User: The target is LeuD from Cyanophyceae: MTDANKILNLGNDINTDDIIPAKRGTNDDPDHLKQYALEHIIGVGELLQYDEIEAGDNFGCGSSREIAPIALKAAGIKKVKARSFAEIFYRNSINIGLPLEIIGETEQNPVVEAIATAGGLMAFNQKRRLEKDILS

The starting nanobody is: QLQLVESGGGLVQAGGSMRLSCAASRNIYNLEMGWHRQAPGKQRELVAKIFFSDTDYADSVKGRFTISRDNTKNTVYLQMNSLKVEDTAVYYCAAENPLSTELYWGQGTQVTVSS

Structure prediction before any mutation:
Amino acid sequence: MTDANKILNLGNDINTDDIIPAKRGTNDDPDHLKQYALEHIIGVGELLQYDEIEAGDNFGCGSSREIAPIALKAAGIKKVKARSFAEIFYRNSINIGLPLEIIGETEQNPVVEAIATAGGLMAFNQKRRLEKDILS
Amino acid sequence: QLQLVESGGGLVQAGGSMRLSCAASRNIYNLEMGWHRQAPGKQRELVAKIFFSDTDYADSVKGRFTISRDNTKNTVYLQMNSLKVEDTAVYYCAAENPLSTELYWGQGTQVTVSS
């Protein structure tokens, strides 16, 4: 038994088909998707034992299918760390509440958490404008 | 440390178009990016800003200027159409982490609109 998060280390250019094969997307039930997330890299059901993913450049490249971040979240992944993310995967992940972290960035990553804590981008921006008005 | 480098400025006739680019030295995914300008003898003013999908523009440029970004290239753009002599200024790229409110500035690029 370990007291620490279990991290899966991956490489560059992990595309959305690597994350969840397109054939699995005909059943978009999270209980189905979680079994097949990263199946061709680590095996069926094997992602369920991991808490976090750490990857290289361009994580989530390829198609813009939202089932890819859904599958990772359904598998219990609490956070994905990567050097960079494909833009649409990044946006889709934020939309569904999959936390992302950019490796080597110490000042920007808390912004994603602050957006989530505020209840979304609109709420975050409204809170930020109010705080500026009070201080001015 | 974040570095910003503007390019694309120059001389253009009134009514013309110009696109400015701002290359960042590192990712800008979660930053508020913006363009500011300073005309001779005037204070620096906000022109446009972008944060994720949210954009905002100064009234004087609405409908004529468009801010956009390409995060995979760490680059922000300002498309300027229907340029006026009043748009003559040094244009600066700016980046803000919304949690710290620190602004990072580029060195600027001159835009000169001739009549």

Expert: All structures here are computed, so every effect on binding is a prediction, not a measurement.

User: In the first round, what is the expected effect of changing the nanobody by N27W+F51W?

Expert: It is expected to diminish binding. The changes put bulky tryptophans in CDR1 and CDR2, but neither this variant nor the start docks reliably, so contacts cannot explain the result. The start remains the template, the best design so far, on which each change is made.

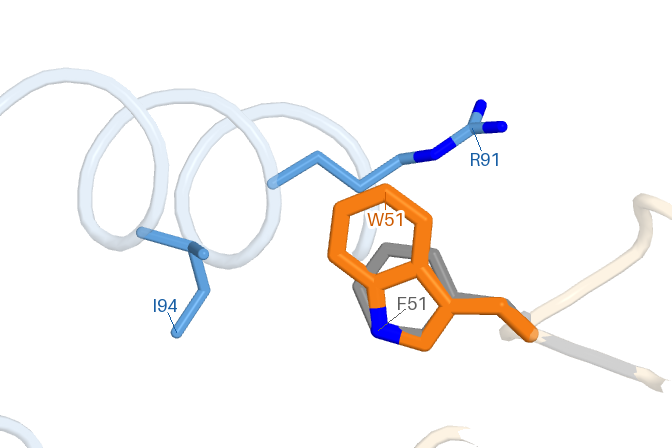
F51W is shown with the old binder overlaid on the new pose, the old side chain gray, the new one orange, and target Arg91 and Ile94 blue. These views use one predicted model apiece and draw its polar contacts as dashes; a bond that most other predictions lack is treated as absent in the text.

User: How should N30M+E96D affect complex formation?

Expert: Complex formation is predicted to be disfavoured. CDR1 trades an amide for a hydrophobic side chain, and an acid in CDR3 gets shorter. The binder's placement stays uncertain, and neither change can be singled out.

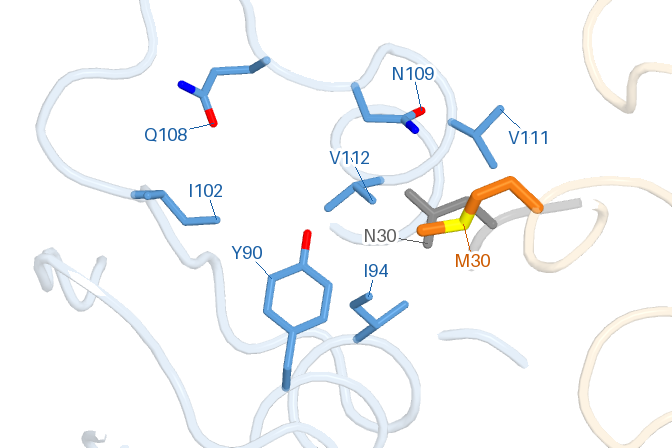
N30M is shown near target Tyr90, Gln108 and Val111.

User: Does the D54P variant retain less affinity than the template?

Expert: No, it is predicted to hold more, and it becomes the template. The binder now adopts a well-defined pose, although its Pro54 makes no lasting contact with the target. Proline restricts the backbone, so it may help by shaping CDR2, as might removing the aspartate's charge.

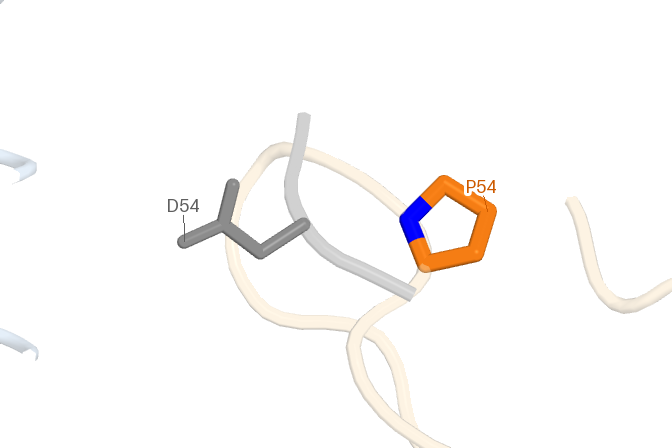
D54P is shown with the old binder overlaid on the new pose and no target residue close enough to draw.

User: Does Y29V+N97Y improve complementarity at the interface?

Expert: No, predicted binding worsens greatly. In the template, binder Tyr29 rests against target Phe85, Tyr90 and Ile102 and hydrogen-bonds to the Phe85 backbone, while Asn97 in CDR3 bonds to the backbone of target Glu107. With both replaced, the pose becomes uncertain, and either loss could be responsible.

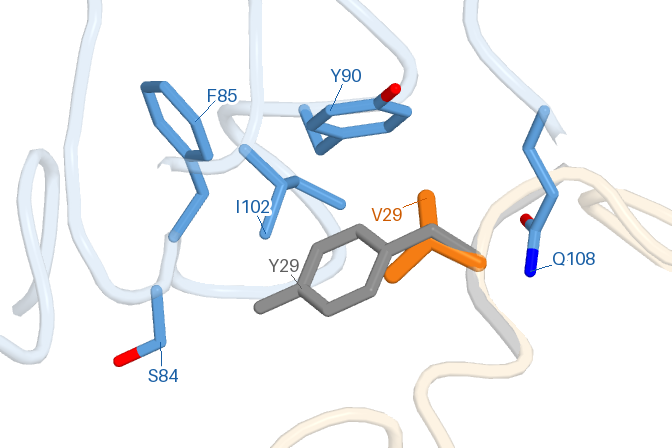
Y29V is shown overlaid on the earlier pose, near target Phe85, Tyr90 and Ile102.

User: Is the Y29M variant going to bind worse?

Expert: Yes, far worse in the prediction. Replacing this CDR1 tyrosine alone is enough to unsettle the docking. Methionine is hydrophobic but has neither a ring nor a hydroxyl, which suggests that the patch around target Phe85 and Tyr90 needs more than a greasy side chain.

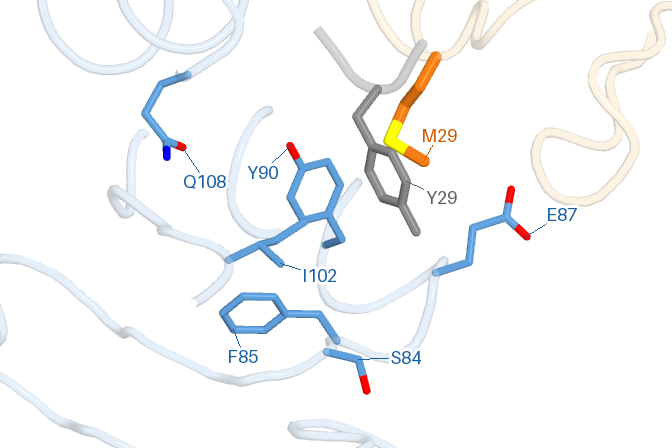
Y29M is shown near target Phe85, Tyr90, Ile102 and Gln108.

User: Could N30Y+T101K boost binding?

Expert: Yes, a large boost is predicted, and both changes enter the template. Binder Asn30 hydrogen-bonds to target Tyr90 and, through its backbone, Gln108. Tyr30 instead bonds to target Glu107 and lies against Glu107, Gln108 and Val111. The pose shifts, costing binder Tyr29 its contacts with target Phe85 and Ile102, and binder Asn27 its backbone bond to Gln108. Neither Thr101 nor Lys101 in CDR3 touches the target consistently, so the broader tyrosine surface is a plausible cause, but this round does not separate the two changes.

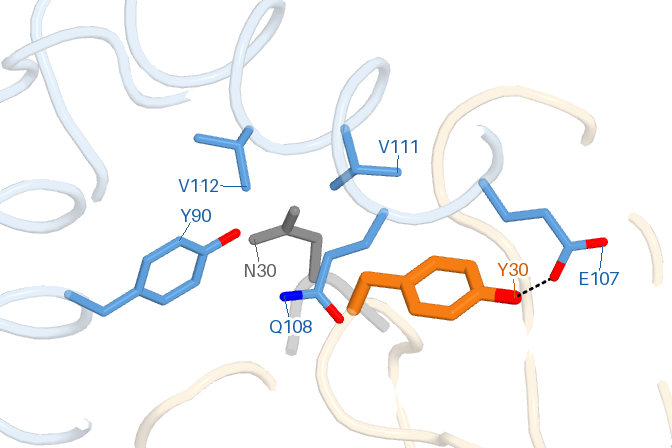
N30Y is shown near target Tyr90, Glu107, Gln108 and Val111.

User: What effect is expected from Y29I?

Expert: It is expected to diminish binding sharply. In the shifted pose, binder Tyr29 still leans on target Tyr90 and Gln108, whereas the isoleucine variant has no dependable placement. Valine, methionine and isoleucine all accompany large losses here, pointing to a need for the aromatic side chain.

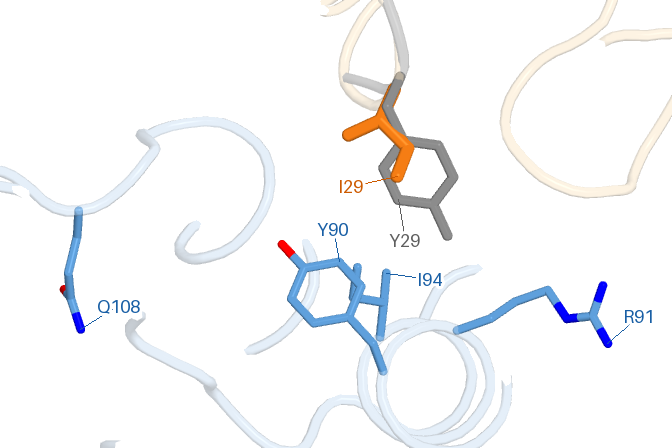
Y29I is shown near target Tyr90, Arg91, Ile94 and Gln108.

User: Predict the outcome of R26T for complex formation.

Expert: Complex formation is predicted to be strongly disfavoured. Arg26 in CDR1 forms a salt bridge with target Glu107, and with threonine no clear binding mode emerges. A short, neutral side chain probably cannot replace that charge pairing.

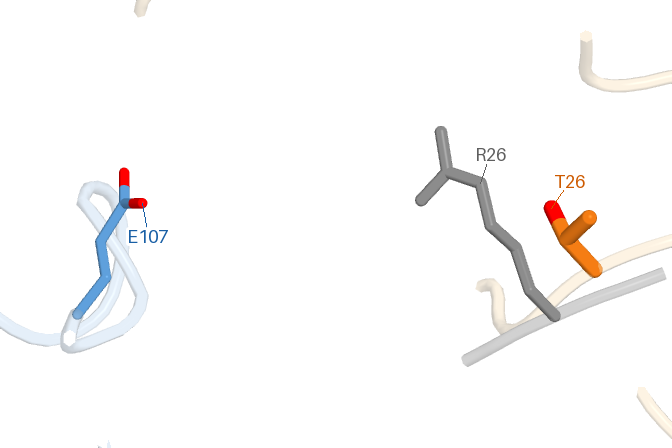
R26T is shown with target Glu107.

User: Does F51L+L99F retain less affinity than the template?

Expert: Yes, its predicted affinity is lower. Phe51 in CDR2 nestles among target Val111, Ile115, Leu121, Phe124 and Arg128, while Leu99 in CDR3 meets target Pro110 and Val111. The variant docks differently: its Leu51 only grazes target Tyr90, Arg91 and Ile94, and its Phe99 covers a patch including target Tyr90, Ile94 and Leu98. Leucine may underfill the Phe51 site, or the new ring may draw CDR3 elsewhere.

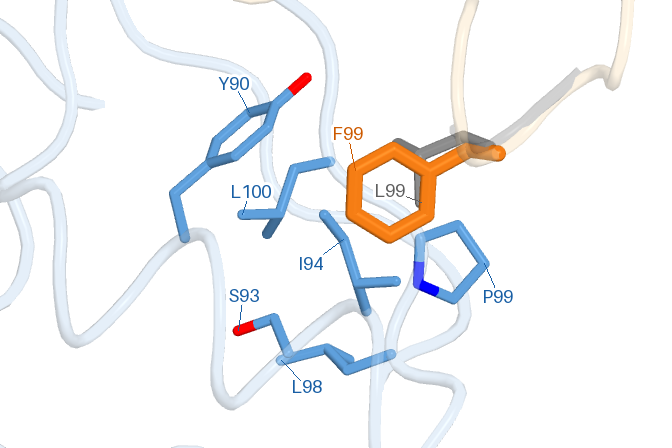
L99F is shown with the old binder overlaid on the new pose, near target Tyr90, Ile94 and Leu98.

User: Does Y30N+F51L improve the fit at the interface?

Expert: No, modelled binding is much worse. Binder Tyr30 and Phe51 both touch target Val111, one also reaching Glu107 and the other Phe124. Without these rings the binder cannot be placed with confidence, probably because too much packing surface is gone, though each change's share is unknown.

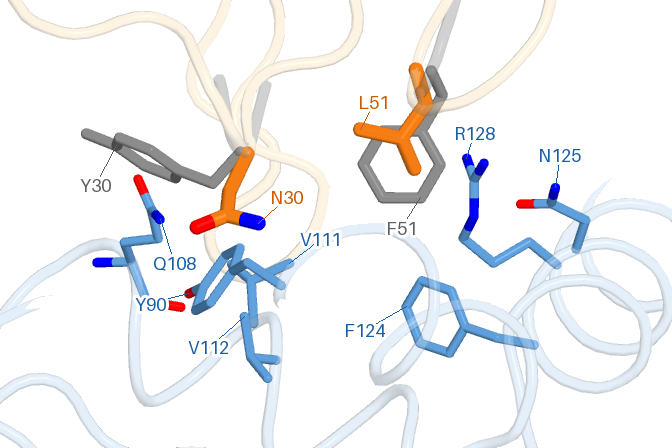
Y30N+F51L is shown overlaid on the earlier pose, near target Gln108, Val111, Phe124 and Arg128.

User: Is Y30Q going to bind worse?

Expert: Yes, it is predicted to bind far worse, and its position on the target is unresolved. This time binder Tyr30 is the only residue replaced. Glutamine can also donate a hydrogen bond, so the ring's shape and packing against target Glu107, Gln108 and Val111 seem to matter.

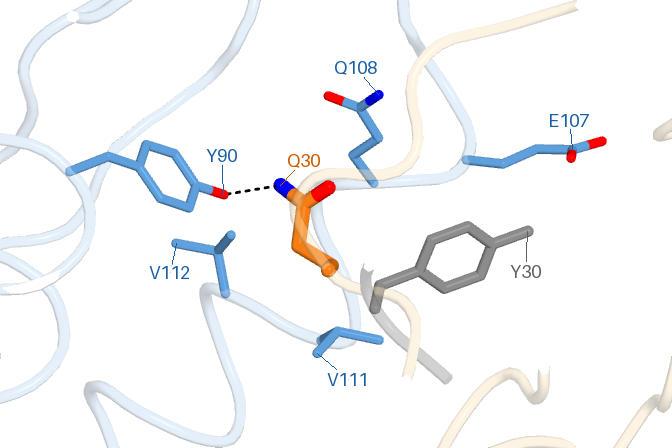
Y30Q is shown near target Glu107, Gln108 and Val111.

User: Could F52W strengthen binding?

Expert: No, it is expected to reduce binding. Phe52 in CDR2 sits against target Ile94, Ile115 and Leu121, and tryptophan exchanges Ile115 for Tyr90 as the pose shifts. Binder Tyr29 gains packing and Tyr30 gains a hydrogen bond to target Tyr90, but Tyr30 lets go of target Glu107, and binder Asn27 loses its bond to target Gln108. The larger ring appears to nudge CDR1 out of a better arrangement.

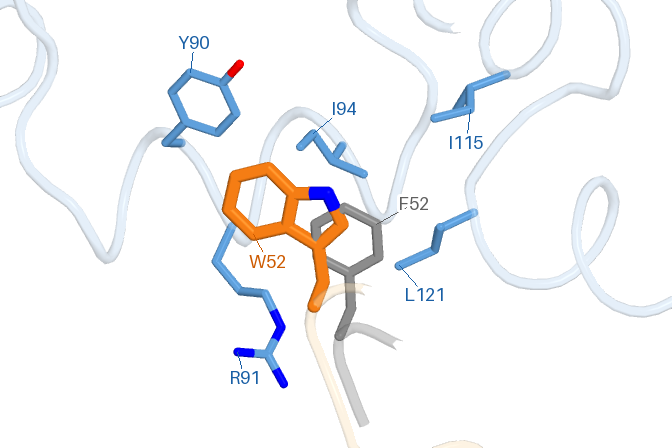
F52W is shown near target Tyr90, Ile94, Ile115 and Leu121.

User: What is the expected effect of Y30M+P98Y?

Expert: It is expected to diminish binding greatly. Along with Tyr30, the binder gives up Pro98 in CDR3, which fits against target Val111, Phe124 and Arg128, and no trustworthy pose remains. Losing Tyr30 might account for this alone, so the round says little about position 98.

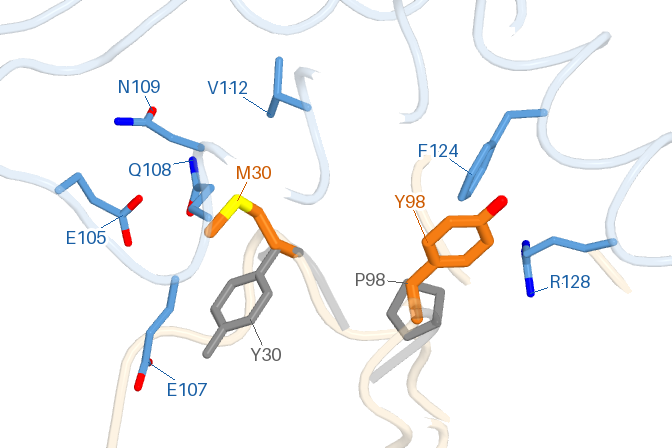
Y30M+P98Y is shown overlaid on the earlier pose, near target Glu107, Gln108, Phe124 and Arg128.

User: How should E96L affect complex formation?

Expert: Complex formation is predicted to be favoured, and the change joins the template. Glu96 in CDR3 has no stable partner on the target, whereas Leu96 meets target Ile134 and Leu135 in a loop. Binder Glu32 and framework His36 also gain contact with Leu135, with Glu32 hydrogen-bonding to its backbone. Replacing a charge with a hydrophobic side chain likely lets this nonpolar stretch settle onto the binder.

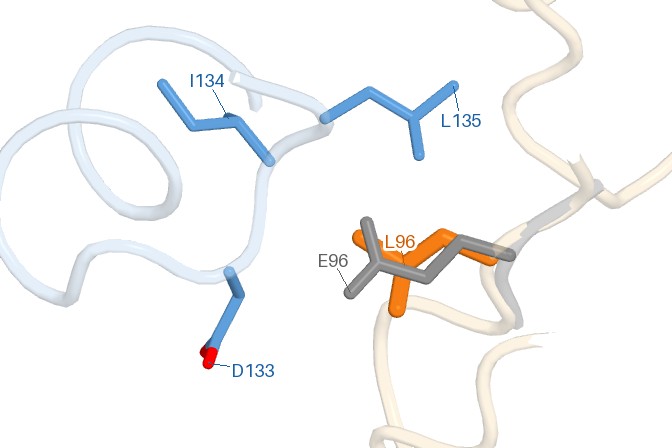
E96L is shown with target Asp133, Ile134 and Leu135.

User: Does L99Y retain less affinity than the template?

Expert: No, predicted affinity is about the same, and the template keeps Leu99. That leucine touches target Pro110, Val111 and Ala114, while tyrosine touches Pro110 and Val111. The site seems to tolerate the ring without benefiting from it.

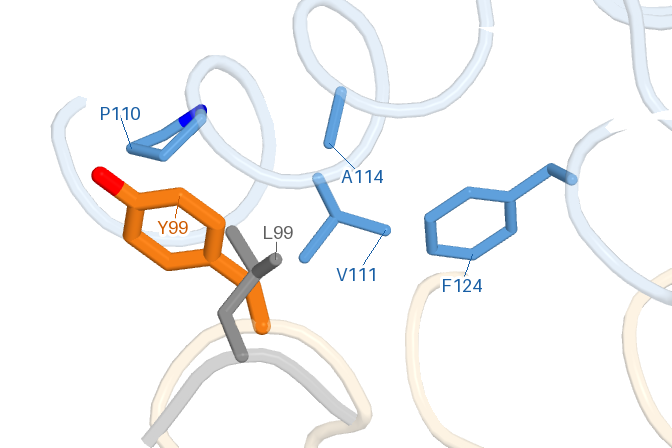
L99Y is shown near target Pro110, Val111, Ala114 and Phe124.

User: Which design ranks highest overall?

Expert: The one carrying N30Y+D54P+E96L+T101K, which has a confidently modelled interface and is predicted to bind far better than the start: QLQLVESGGGLVQAGGSMRLSCAASRNIYYLEMGWHRQAPGKQRELVAKIFFSPTDYADSVKGRFTISRDNTKNTVYLQMNSLKVEDTAVYYCAALNPLSKELYWGQGTQVTVSS

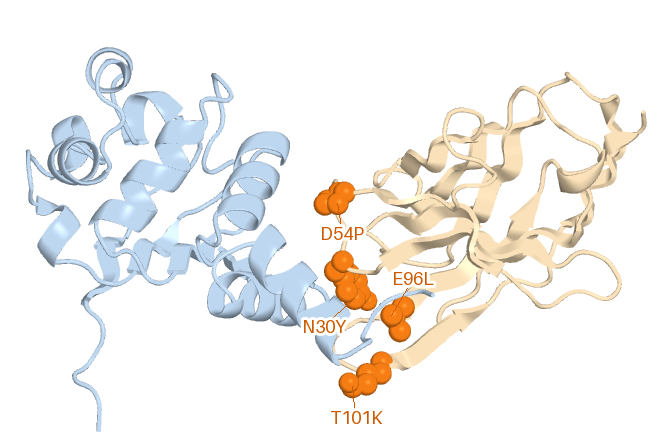
The final complex is shown with the target pale blue, the binder pale orange, and side chains that differ from the start as orange spheres.

User: What does this target want from a binder?

Expert: The predictions favour aromatic side chains against its helices. In CDR1, these are Tyr29 on target Tyr90 and Gln108, and Tyr30 on Gln108, Val111 and the adjoining Glu107. In CDR2, Phe51 and Phe52 cover the hydrophobic surface around target Val111, Ile115 and Leu121, with Pro54 now touching Leu121 too. In CDR3, Pro98 meets target Phe124, Leu99 lies by target Pro110, and hydrophobic Leu96 engages target Ile134 and Leu135.

Complementary charges accompany this packing. In the final model, binder Glu32 pairs with target Arg128 and binder Lys101 with target Asp133, though neither is tested alone. Binder Arg26 is also favoured, although its earlier salt bridge to target Glu107 is not among the final contacts.

The predictions argue against non-aromatic replacements at binder positions 29 and 30, threonine at 26, tryptophan at 52 and an acid at 96. They also lean against replacing Phe51, though that evidence comes only from paired changes.